Antibody recognition of an AlpA family phage regulatory protein

The target was an AlpA family phage regulatory protein from Chromatiaceae, possibly a single domain of it. Its site was rich in arginine, with R24 and R28 on a helix, R41 on a strand, and R45 in a loop beside the hydrophobic L44. The binder was an antibody Fv. Every structure and binding outcome described here came from a model, and none was measured.

Target sequence: MHTPATPRRYLRERALAEHLSVHRSTLRRWVARGLMPAPIRLGLRTVVWDAEEIEHWQAARAAAPRGQPE

Starting antibody: VH: QVQLQESGPGLVKPSETLSLTCTVSGGSISGAYQHWGWIRQPPGKGLEWIGSIFHTGLAIYNPSLKSRVTISVDTSKNQFSLKMNSMTAADTAVYYCARAALISVDEDTDDDANKIDYWGQGTLVTVSS VL: QSALTQPPSVSGAPGQRVAISCTGSSADSGDIDAVHWYQQLPRTAPKLLIYGNSNRASGVPDRFSGSQSGTSASLVITGLQPEDEADYFCQSHEESLDALVFGTGTKVTVL

Folding the sequences together gives this model.
């Protein structure tokens, strides 16, 4: 069984902030403190994130125990 | 307080390679939201950006100089460097190393992108036979 | 040549107002990159004066102000003082080249 290669999907900073429902400055603080996957630098003004890495990171956080009020 | 200091020879013969090092003190070179650059100024003339490097090793160059310039970084020494091949008299200039901020980490804006907030004192490089 | 255009010189008497323009040669009116300004006193390195078009760097007096309109940015010095005699450079990012570009420079003379 052969699966064709799928192009990697990247998220620009504004799109990622919208996806996570946070301000762009929150993303920058998280990156600076090592609390999320590091961006890929493409140029003097261009950063992107690998969408698969973001999805994995989100899944790990969503799997963490959460308190359930009664 | 971040400080930058250029070091290297002040005299280079025509056709030879310039090699300069910038030592960063009072802060780390390993930030995701800054880049480290070289800028030159011929005597009595304007400023010309040569190129910049990120702590990851990605370098971006002025297209007019790209063919003969290499910028590198050594994060373990907190240093970055410039090599420029095929020097001519037109390359006589004061060479500055500098830090540029990419974006503010505390603001939801791009207003401070690529501002150069720290400059070295500069070193004069003369190209003379 | 990707340089931002500035007048070569401007002058004024103490207390007067001078303005320095900074104009791009290939600017689009939509998404204009922020313009930064540097002051270079004689025989010294440049120092950041204004960033993001209009924000003063730390320690910069209120008599320095910046603005941007369309494809042009402006630095204004009001209440001109003798110590303001220096070279002034604007700087931006040229998106088509992914390069930092400086203006041609303006010498301010205090009469």

Numbering is sequential along each chain. Antibody residues are marked heavy or light, and unmarked residues belong to the target. Each mutant was compared with the parent sequence, the best design up to that point.

The first mutant combined heavy S30->N in CDR-H1 with heavy E107->D in CDR-H3. The serine had no persistent target contact, while the glutamate made a backbone hydrogen bond with R28. The predicted effect on binding was essentially null. The asparagine remained unengaged and the aspartate kept the bond, probably because a main-chain interaction depends little on side-chain length.

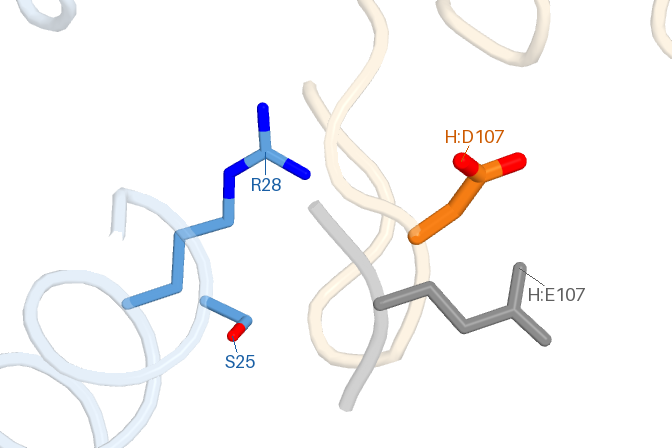
Heavy E107->D near S25 and R28, with the old side chain gray, the new one orange and target residues blue. Each close-up shows one of several predicted models, with close polar atoms joined by dashes; the description keeps to bonds found in a majority of the models.

Heavy I103->F replaced a CDR-H3 isoleucine that rested against R28. The predicted affinity roughly equaled that of the parent sequence. The phenylalanine also lay against R28, while heavy F54 reached G43 and heavy L58 reached L42. Aromatic rings can stack on arginine, but this one apparently offered no advantage.

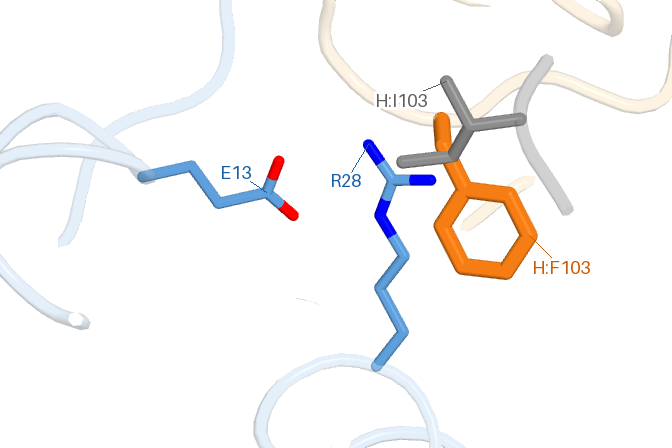
Heavy I103->F with E13 and R28.

Heavy L58->R in CDR-H2 was paired with heavy D108->S in CDR-H3. The leucine had leaned on R41, and the aspartate had touched R24 and hydrogen-bonded to its backbone. With both in place, the modelled antibody underperformed the parent sequence. No reliable bound arrangement emerged. Adding a positive charge and removing a negative one could each be costly near arginines, but their effects were not separated.

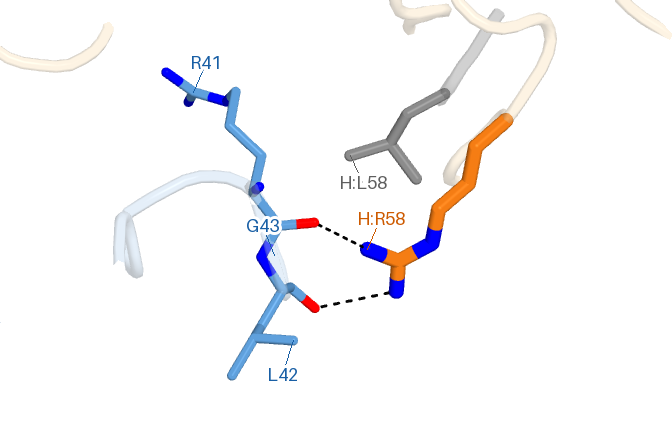
Heavy L58->R with R41, L42 and G43.

Light E95->D shortened a CDR-L3 side chain that had no lasting contact with the target. Upon this substitution, the complex was predicted to form more readily, and the mutant became the parent sequence. The aspartate was likewise unengaged, although heavy A32 now met P39 and heavy F54 met G43. The benefit may have been indirect, as the local contacts did not explain it.

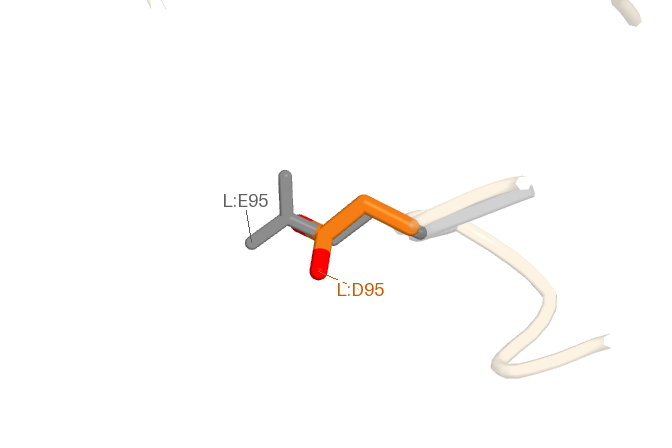
Light E95->D, with no target residue close enough to draw.

Heavy I103->F was then tested in this background, where the isoleucine no longer held a consistent contact. Its computed effect on binding was unfavorable. The ring reached R28, but heavy L58 lost R41 and heavy I60 lost G43. Accommodating the larger residue may have drawn CDR-H2 away from the target.

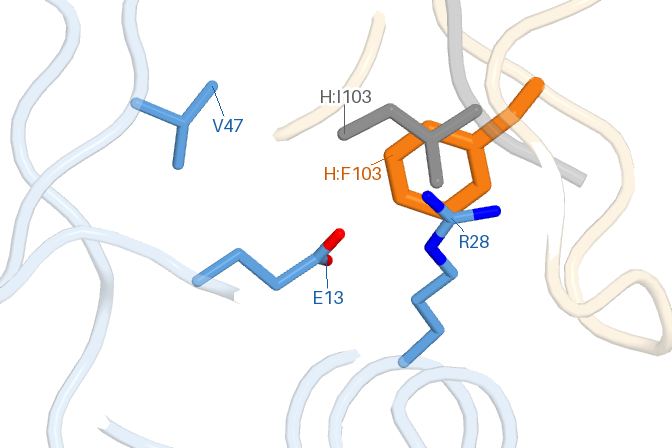
Heavy I103->F with E13, R28 and V47.

Heavy D111->E lengthened a CDR-H3 side chain that made no regular target contact. The predicted affinity trailed that of the parent sequence. The model could not place this mutant with confidence, leaving no contacts to explain the loss.

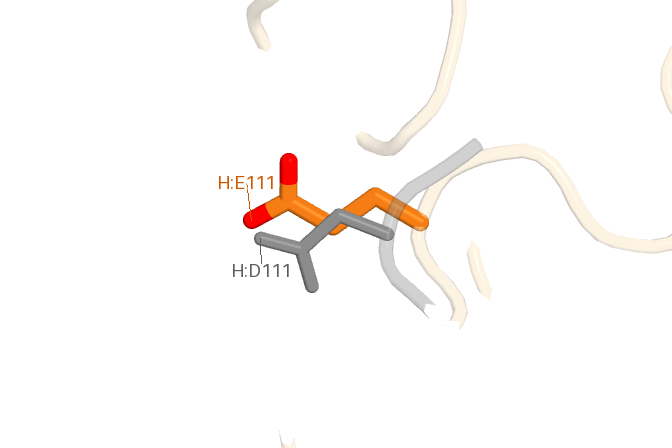
Heavy D111->E, with no target residue within drawing range.

Heavy S104->G and heavy D110->W were introduced together in CDR-H3. The serine had only grazed R28, whereas the aspartate formed salt bridges with R24, R28 and R45, despite lying near the like-charged E13. The mutant appeared in the model to bind less well than the parent sequence, and its position on the target was uncertain. Losing the carboxylate was a plausible cause, though tryptophan bulk or glycine flexibility could also have contributed.

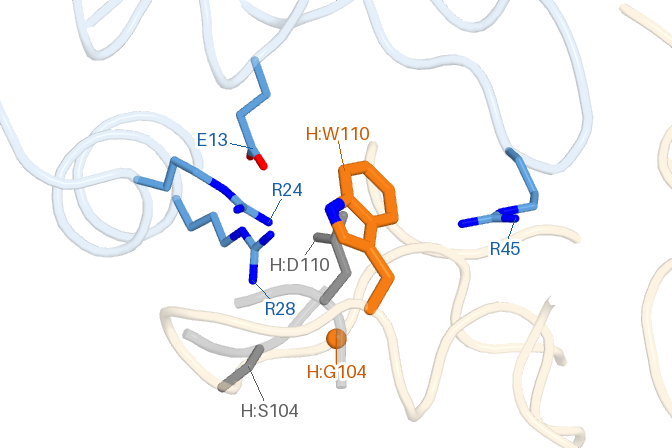
Heavy D110->W and heavy S104->G with E13, R24, R28 and R45.

Light S29->I placed a branched hydrophobic residue in CDR-L1, where the serine had made no sustained target contact. The complex was predicted to form less readily. No dependable binding geometry was found, so the cause remained unclear.

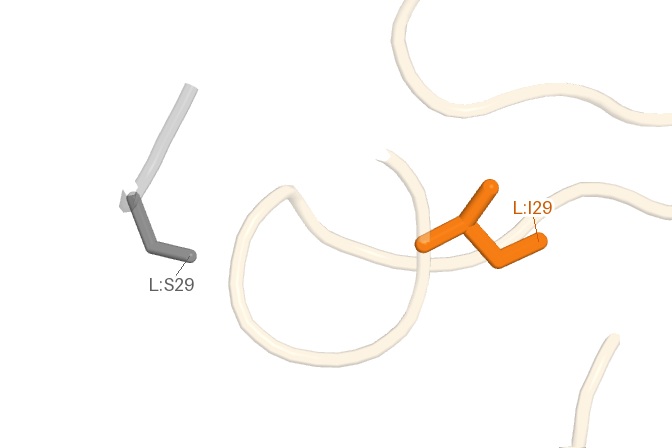
Light S29->I laid onto the parent's pose, with no target residue near enough to draw.

Heavy A113->F enlarged a CDR-H3 residue that just brushed R45. Its predicted effect on binding was favorable, and it was carried forward. The ring itself still only brushed R45. However, heavy L102 and heavy T109 gained backbone hydrogen bonds with R28 and R24, respectively, and heavy Y33 met E13, while heavy D110 lost its salt bridge to R24. The substitution probably acted by rearranging the loop.

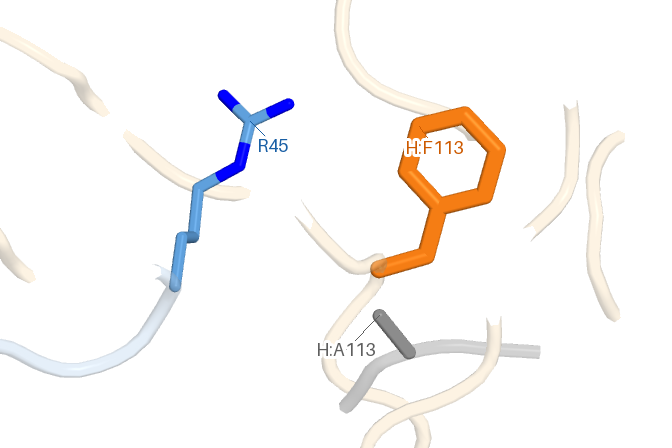
Heavy A113->F with R45.

Heavy D111->E was tried again, now that the aspartate lay against R45 and hydrogen-bonded to T46. The computed affinity exceeded that of the parent sequence, and the substitution was retained. The glutamate made a backbone hydrogen bond with R24, and new hydrogen bonds joined heavy E107 to S25 and light H93 to R45. Only heavy A113->F distinguished this background from the earlier one, suggesting that the longer acid suited the rearranged loop but not the original.

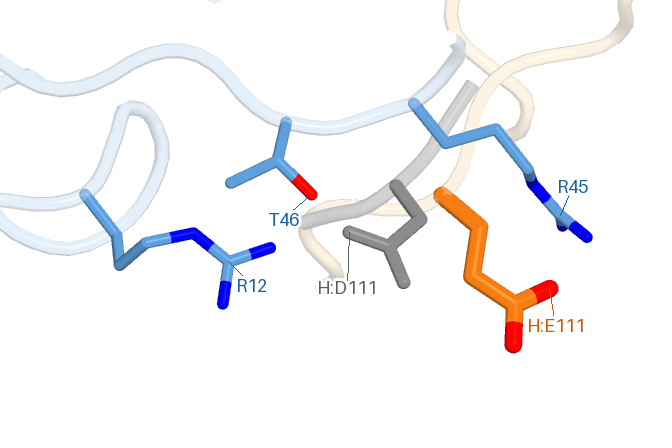
Heavy D111->E with R12, R45 and T46.

Heavy Y33->Q and heavy F54->M removed aromatic rings from CDR-H1 and CDR-H2. The tyrosine had hydrogen-bonded to E13 and nestled among E13, R28, V31 and V47, and the phenylalanine had covered R41, G43 and L44. In the model, this mutant fell far short of the parent sequence. It had no well-defined placement. Flexible side chains probably could not replace the broad, rigid ring surfaces, although neither substitution was tested alone.

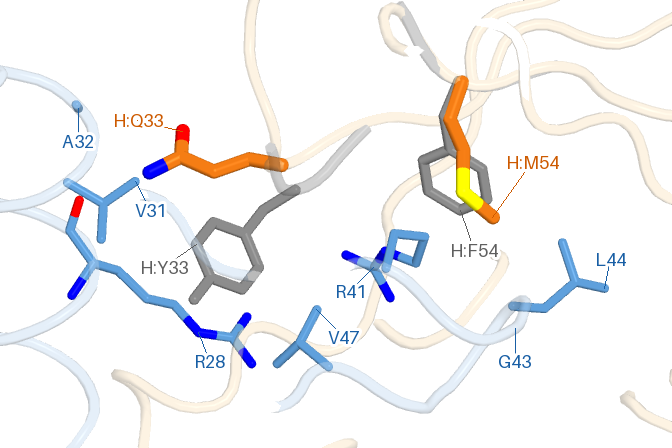
Heavy Y33->Q and heavy F54->M laid onto the parent's pose, with target R28, V31, A32, R41, G43, L44 and V47.

Heavy F113->S was combined with light H93->E in CDR-L3. The phenylalanine by then had no stable target contact, while the histidine touched L44 and R45 and hydrogen-bonded to the latter. The complex was predicted to form more readily, and this mutant became the parent sequence. The glutamate formed a salt bridge with R45, which the serine only skimmed. Heavy L102 reached R45, heavy S104 bonded to R24 and light D98 met G43, while contacts from heavy Y33 to E13, heavy L58 to R41 and heavy E107 to S25 lapsed or loosened. Charge pairing offered a likely explanation, but the gain could be credited only to the pair.

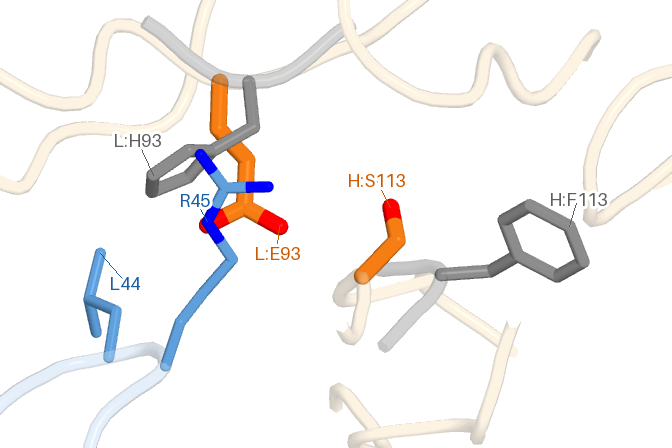
Light H93->E and heavy F113->S with L44 and R45.

Light D33->E extended a CDR-L1 residue that formed a salt bridge with R45. The predicted effect on binding was negligible, and the parent sequence was kept. The salt bridge persisted, suggesting that the flexible arginine could accommodate either acid.

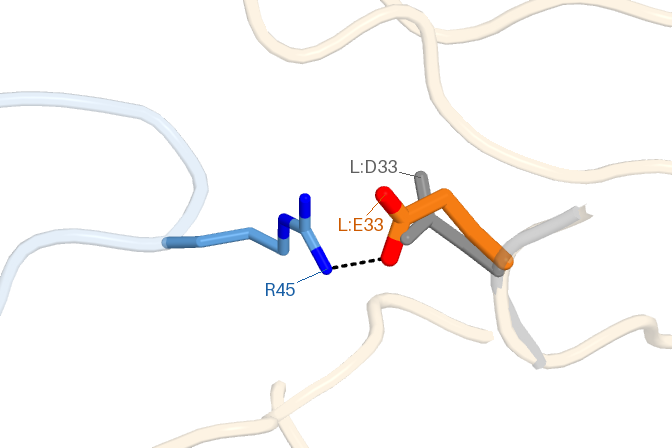
Light D33->E with R45.

Heavy I103->F was revisited with the isoleucine now in only marginal contact with R28. The predicted affinity fell far below that of the parent sequence. The ring again settled against R28, and heavy Y33, T109 and D110 gained contacts with P39, R28 and R24, respectively. However, hydrogen bonds from heavy L102 to R28 and from heavy S104 and D106 to R24 disappeared. The ring seemed to give little benefit in any background, at a cost that depended on what it displaced.

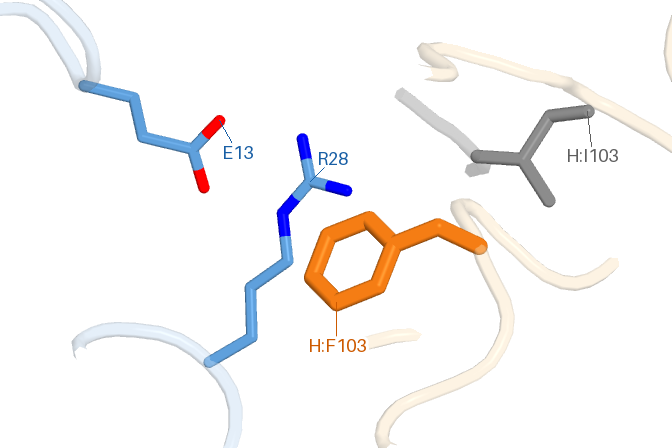
Heavy I103->F beside E13 and R28.

Heavy L102->F altered a CDR-H3 leucine that lay against R45 and made a backbone hydrogen bond with R28. The modelled mutant underperformed the parent sequence by a wide margin. The phenylalanine kept that bond and touched R28, R41, R45 and V47, and heavy L58 regained R41. Yet heavy Y33 lost V47, heavy F54 lost G43 and heavy D106 lost its bond to R24. The ring probably widened its own contacts by crowding out its neighbors.

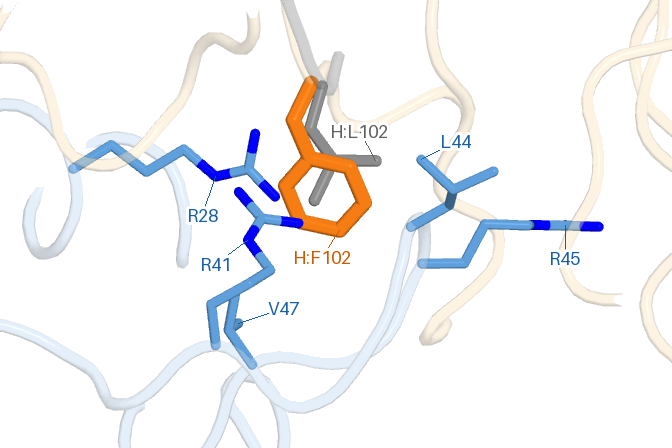
Heavy L102->F with R28, R41, L44, R45 and V47.

The best design overall carried heavy D111->E, heavy A113->S (by way of phenylalanine), light H93->E and light E95->D. It was predicted to bind far better than the starting antibody, with a confidently modelled interface.

Final antibody: VH: QVQLQESGPGLVKPSETLSLTCTVSGGSISGAYQHWGWIRQPPGKGLEWIGSIFHTGLAIYNPSLKSRVTISVDTSKNQFSLKMNSMTAADTAVYYCARAALISVDEDTDEDSNKIDYWGQGTLVTVSS VL: QSALTQPPSVSGAPGQRVAISCTGSSADSGDIDAVHWYQQLPRTAPKLLIYGNSNRASGVPDRFSGSQSGTSASLVITGLQPEDEADYFCQSEEDSLDALVFGTGTKVTVL

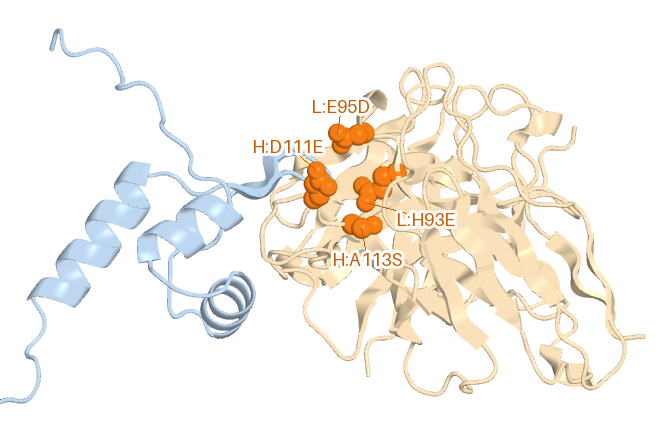
The final complex, with the target pale blue, the antibody pale orange and side chains that differ from the start as orange spheres.

The predictions favored acidic side chains facing the target's arginines. In the final model, light D33, E93 and D95 all paired with R45, and either acid served at light position 33. Heavy D112 bridged R24 and R28, while heavy D110 lay against R12 and R14. CDR-H3 added hydrogen bonds to R24 through heavy S104, D106 and T109, and to R28 through heavy L102. The remaining surface called for aromatic and aliphatic packing, with heavy Y33 over R28, V31 and V47, heavy F54 over R41, G43 and L44, and heavy H35, W49 and I60 and light L100 around L44.

The predictions disfavored phenylalanine in place of the aliphatic residues at heavy positions 102 and 103, isoleucine at light position 29, the joint loss of the rings at heavy positions 33 and 54, and the paired substitutions that removed acids from CDR-H3. Glutamate at heavy position 111 was favored only after the loop had changed nearby, so even a conservative substitution had to be judged in its own background.